# Substitutions in a minibinder against TrbH

TrbH is a bacterial mating pair formation protein. The site modelled here consists of a strand at the C-terminal end of the sequence shown, its flanking loop residues and a nearby helix.

Target sequence: MRITKLTSAFVLAASLVMTGCVSSGYGNYSNASTFTSSTMADNTVTYLASQFPAGSTTFTMKQPAKDPFGSALVQHLRTRGFAVQEYTKDGKPQSTLTATPGTSLGYVVNTIAPNLFQVTTHVGNMTFSRGFMAATDGKAYPAGPWTREE

Starting minibinder, 73 residues: GLRRFTVDFDLPASLPEREIHRQMEAAYRDFMERNGLPFDPAAFLRARRNARSPRRTDRPDMIRISMFILVRQ

Co-folded model of the target and the binder:
Amino acid sequence: MRITKLTSAFVLAASLVMTGCVSSGYGNYSNASTFTSSTMADNTVTYLASQFPAGSTTFTMKQPAKDPFGSALVQHLRTRGFAVQEYTKDGKPQSTLTATPGTSLGYVVNTIAPNLFQVTTHVGNMTFSRGFMAATDGKAYPAGPWTREE
Amino acid sequence: GLRRFTVDFDLPASLPEREIHRQMEAAYRDFMERNGLPFDPAAFLRARRNARSPRRTDRPDMIRISMFILVRQ
Repeated sequence: MRITKLTSAFVLAASLVMTGCVSSGYGNYSNASTFTSSTMADNTVTYLASQFPAGSTTFTMKQPAKDPFGSALVQHLRTRGFAVQEYTKDGKPQSTLTATPGTSLGYVVNTIAPNLFQVTTHVGNMTFSRGFMAATDGKAYPAGPWTREE
Repeated sequence: GLRRFTVDFDLPASLPEREIHRQMEAAYRDFMERNGLPFDPAAFLRARRNARSPRRTDRPDMIRISMFILVRQ
């Protein structure tokens, strides 16, 4: 099968990024605006809330989450009722009084092509990924389904 | 080894079953292309048969379908 359209190349690139970047490269490597990042984060949290019970799930961040996507992600998670433990260099919670680790959460955000982004989250032993296309108003829309690998 | 994937996608609740099956096939094809794998008709039919029953989402006009795809390395 010959993939001759730019859209098909985007899909293949997104899949390779998901499988290739997960091991050591947590971060936001995208040029998405703050607004676009917030809309992608909202979609991501909505999906995670369908996969994990918010009232009984604590996420432990694998990265500082200070970029536009990461800060929105943490804010939306907390709004949905998830507990979120901030990143520390030794992987322990910043509060010694609540030193029980939660489920690990890391993310990678890439720009795959103009206005096309891929969000990948690593949650415990699972990896979730989805592509997004930013519209002219900056709002990100899904560019494909959520894929979970266990 | 064996890799296990779940593909979740939302469709309008009003779609007839034939169109739901077309969308499932399109999602399977897209997944296989993204992973550099050839379309496997028998594997697709198993994924369609074993898919989780459609369920409502937080949007009443949408249903969610989960397909389970197994890939050998």

The binder's first strand pairs with the target strand, with backbone hydrogen bonds from R4, T6 and D8 to target E150, R148 and W146, respectively. Binder R3 forms a salt bridge with target E149, while binder D8 and R64 reach the target helix. All structures and binding outcomes here are computed, not measured. Substitutions are always in the binder, and the starting design is the first lead.

## R4→N + R34→T

With R4→N + R34→T, predicted affinity is lower than for the starting design. R4 pairs with target E150 through its backbone, and helix residue R34 rests against target S15. The variant cannot be placed reliably, so the loss cannot be traced to either contact.

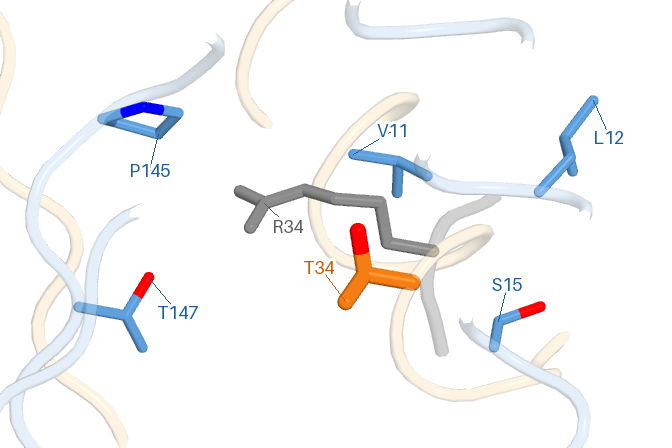
R34→T near target S15, P145 and T147, with the old side chain gray, the new one orange and target residues blue. Each close-up shows one of several predicted models, with close polar atoms joined by dashes; a bond that most other predictions lack is treated as absent in the text.

## R4→I + F9→I + R64→M

Predicted affinity is far lower with R4→I + F9→I + R64→M, and no dependable binding mode emerges. Methionine cannot reproduce the R64 side chain's hydrogen bond to target S50. That is a plausible cost, although the first-strand substitutions, beside target E150 and P145, may contribute.

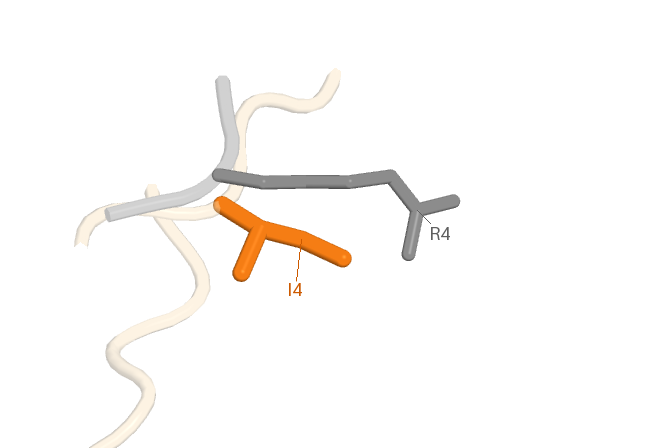
R4→I, with the variant overlaid on the earlier pose and no target residue close enough to draw.

## R3→N + R34→L

R3→N + R34→L gives far lower predicted affinity and an uncertain pose. Neutral asparagine cannot keep the salt bridge to target E149, and leucine has less reach toward target S15. Either could account for the result.

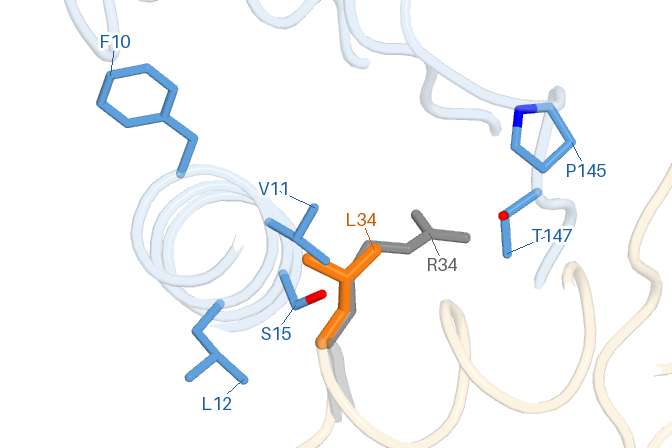
R34→L overlaid on the earlier pose, near target S15, P145 and T147.

## F9→H

For F9→H, predicted affinity is higher, and this design becomes the current lead. Both rings only graze target P145, but the binder shifts and its F5 gains contact with target T147. The smaller, more polar histidine may let the paired strands settle together more closely.

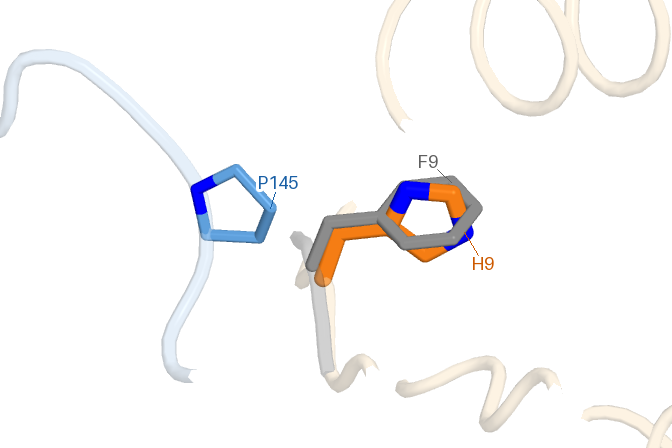
F9→H beside target P145.

## T6→W + D8→F + F31→T

The design with T6→W + D8→F + F31→T has far lower predicted affinity than the current lead. W6 and F8 keep the backbone pairing and lie against target R148, but the additional hydrogen bonds from T6 to target R148 and from D8 to target Y47 disappear. The pose moves, and binder R64 leaves target Y47 and S50.

The binder helix gains contacts, including hydrogen bonds from T31 to target T147 and from R34 to target Q118 and S129. These apparently do not make up for losing hold of the target helix.

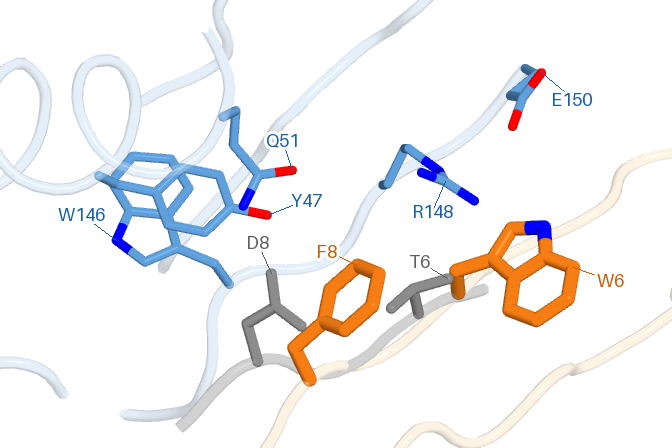
T6→W + D8→F among target Y47, Q51, W146, R148 and E150.

## F31→Q + D58→Y

F31→Q + D58→Y makes predicted affinity much higher, and both substitutions join H9 in the current lead. Where helix residue F31 presses on target T147, glutamine only brushes it, and the shifted pose seats binder H9 against target P145. Loop position 58 has no persistent target contact with either side chain. Removing the bulky ring at 31 may ease the strand's approach, but neither substitution is tested alone.

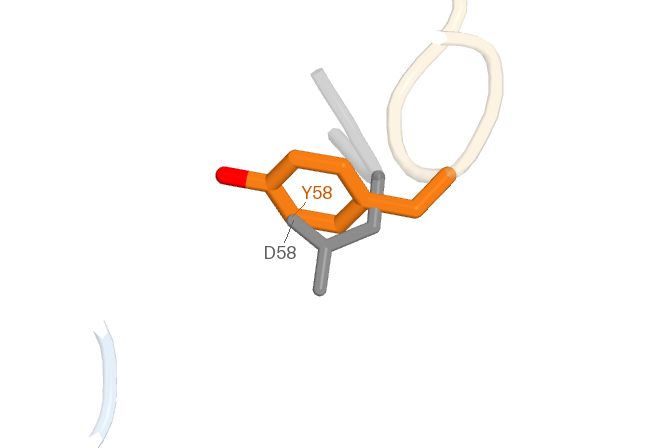
D58→Y, with the old binder overlaid on the new pose and no target residue close enough to draw.

## H9→F + S66→T

Predicted affinity is lower for H9→F + S66→T. Phenylalanine still meets target P145, and second-strand position 66 makes no lasting contact before or after. However, the backbone hydrogen bond between binder R4 and target E150 is lost. The result agrees with the earlier preference for histidine at 9, though T66 may share responsibility.

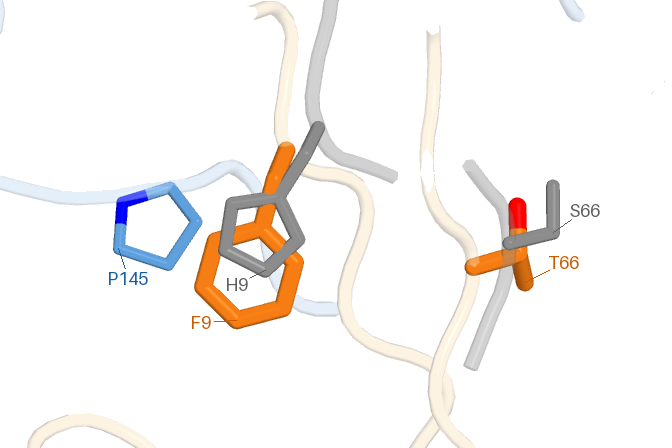
H9→F + S66→T, shown with target P145.

## F5→Y + D30→A + R59→A

With F5→Y + D30→A + R59→A, predicted affinity is higher, and all three pass into the current lead. Tyrosine lies across target T147 and E149 as phenylalanine does. Binder position 30 gives up its contact with target V11, while loop position 59 has no steady partner either way. A hydroxyl-bearing ring may suit the polar surface under position 5, but no new contact explains the gain or singles out one substitution.

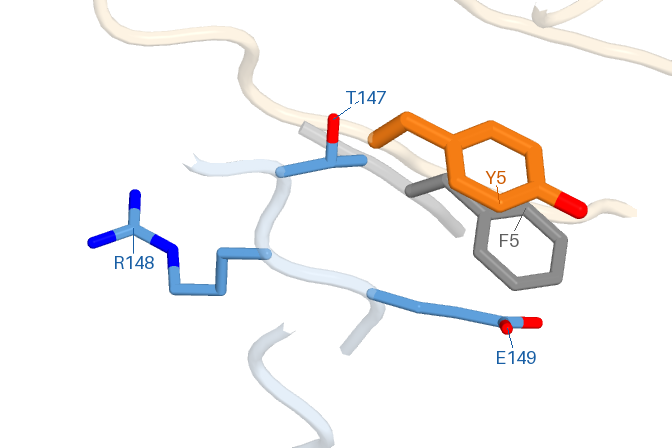
F5→Y beside target T147, R148 and E149.

## R3→K + R29→F + E33→L

R3→K + R29→F + E33→L yields far lower predicted affinity, with no well-defined complex. Lysine keeps the positive charge facing target E149 but lacks arginine's forked group for pairing with a carboxylate. R29 and E33 have no stable target contacts, so making them hydrophobic may instead disturb the binder itself.

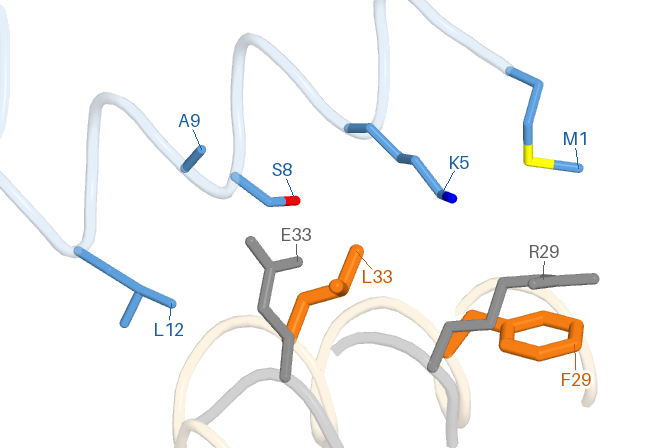
R29→F + E33→L overlaid on the earlier pose, near target K5, S8, A9 and L12.

## H9→E

H9→E alone leaves predicted affinity far lower and the binder's placement unresolved. In the current lead, the histidine ring sits against target P145. A flexible, negatively charged glutamate is probably a poor partner for proline's nonpolar ring.

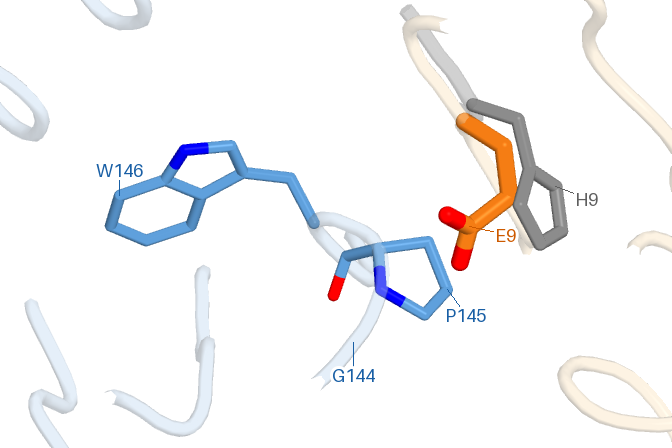
H9→E overlaid on the earlier pose, beside target G144, P145 and W146.

## V7→T + D8→Y

For V7→T + D8→Y, predicted affinity is much lower, and the modelled pose is unreliable. Threonine introduces a hydroxyl where V7 makes nonpolar contact with target P145. Tyrosine puts a large ring where the compact D8 hydrogen-bonds to target Y47. Either change could unsettle the strand pairing.

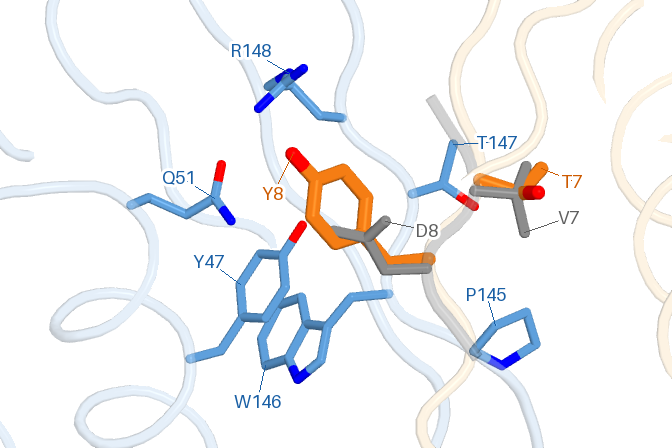
V7→T + D8→Y overlaid on the earlier pose, near target Y47, P145, W146 and R148.

## R3→E + E33→Q

Predicted affinity is far lower with R3→E + E33→Q, and the binder finds no clear position. The charge reversal replaces a salt bridge to target E149 with likely repulsion. This seems a more probable cause than the mild change at 33, which has no steady target contact in the current lead.

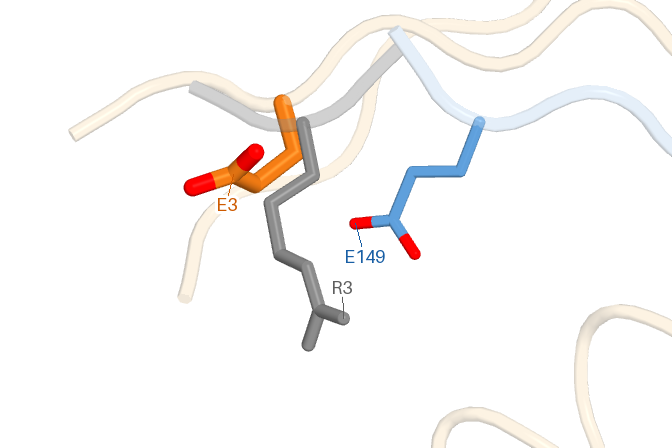
R3→E overlaid on the earlier pose, beside target E149.

## D8→N

The D8→N design has far lower predicted affinity and no trustworthy pose. D8 both touches and hydrogen-bonds to target Y47 while its backbone pairs with target W146. Asparagine is nearly the same size but neutral, which suggests that the carboxylate matters, perhaps as a stronger hydrogen-bond acceptor or through attraction to nearby target R148.

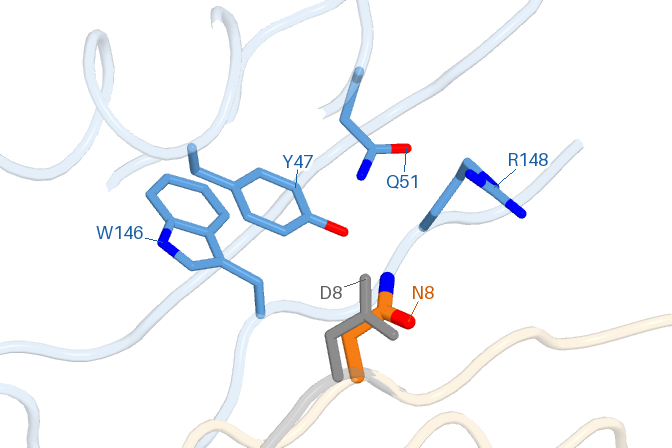
D8→N overlaid on the earlier pose, among target Y47, Q51, W146 and R148.

## H9→V + R29→D

H9→V + R29→D results in much lower predicted affinity, and the complex is poorly defined. Valine lacks the flat ring that H9 offers to target P145. Aspartate at 29 reverses a charge and is a poor helix former, so it could also cost the binder stability.

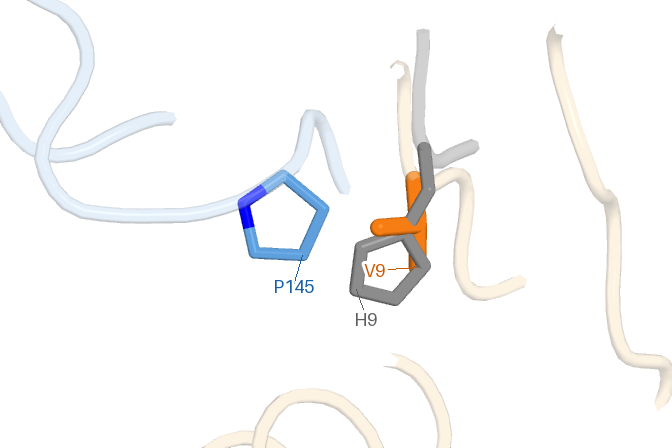
H9→V overlaid on the earlier pose, beside target P145.

## R4→A + R64→D

With R4→A + R64→D, predicted affinity is far lower, and the new contacts cannot be assigned. Aspartate is probably too short to lie along target Y47 and reach target S50 as R64 does. Alanine could in principle keep the backbone bond to target E150, although it favors strands less than arginine.

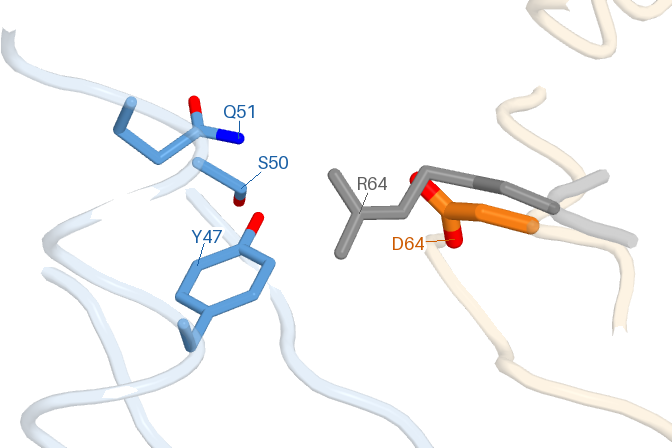
R64→D overlaid on the earlier pose, near target Y47, S50 and Q51.

## A13→P + Q31→I + P54→V

A13→P + Q31→I + P54→V leaves predicted affinity essentially unchanged, and the current lead is retained. Loop positions 13 and 54 remain without steady target contacts, and isoleucine, like glutamine, only skims target T147. The pose shifts and binder Y5 loses its contact with that threonine, at no evident net cost. Position 31 therefore seems not to require a polar side chain.

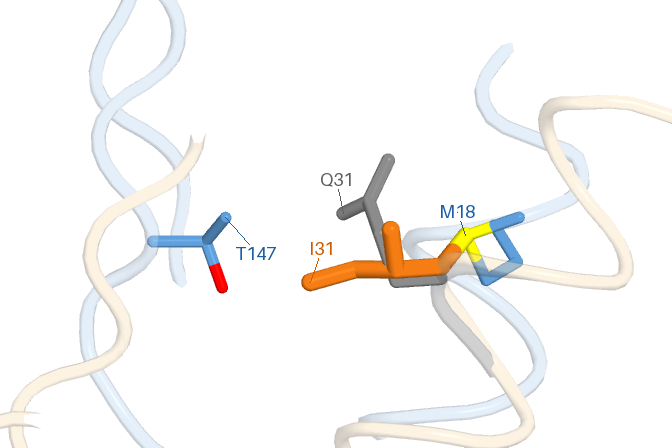
Q31→I near target M18 and T147, with the old binder overlaid on the new pose.

## The best design and what TrbH favors

The highest-ranked design carries F5→Y + F9→H + D30→A + F31→Q + D58→Y + R59→A. Its predicted affinity is far higher than that of the starting design, and its interface is modelled with confidence.

Final sequence: GLRRYTVDHDLPASLPEREIHRQMEAAYRAQMERNGLPFDPAAFLRARRNARSPRRTYAPDMIRISMFILVRQ

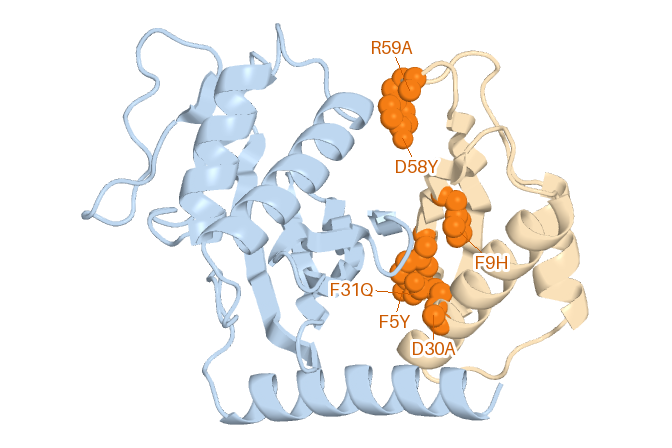
The final complex, with the target pale blue, the binder pale orange and side chains that differ from the start as orange spheres.

The predictions favor a binder strand whose backbone pairs with target W146, R148 and E150, and whose side chains match each neighboring patch. Single substitutions give the clearest evidence: aspartate is preferred to asparagine at 8, beside target Y47, and histidine to phenylalanine or glutamate at 9, against target P145.

Support for the other positions comes from contacts and combined substitutions. These point to arginine at 3 for target E149, an aromatic ring at 5 over target T147 and E149, a small hydrogen-bonding residue at 6 for target R148, and a nonpolar one at 7 for target P145. On the second strand, the long R64 engages target Y47 and S50. Helix position 31 needs little target contact and appears to accept glutamine or isoleucine.

The predictions disfavor removing the charge at 8 or adding a negative one at 9. Less directly, they also argue against acidic residues at 3 or 64 and bulky aromatic residues in place of the hydrogen-bonding side chains at 6 and 8.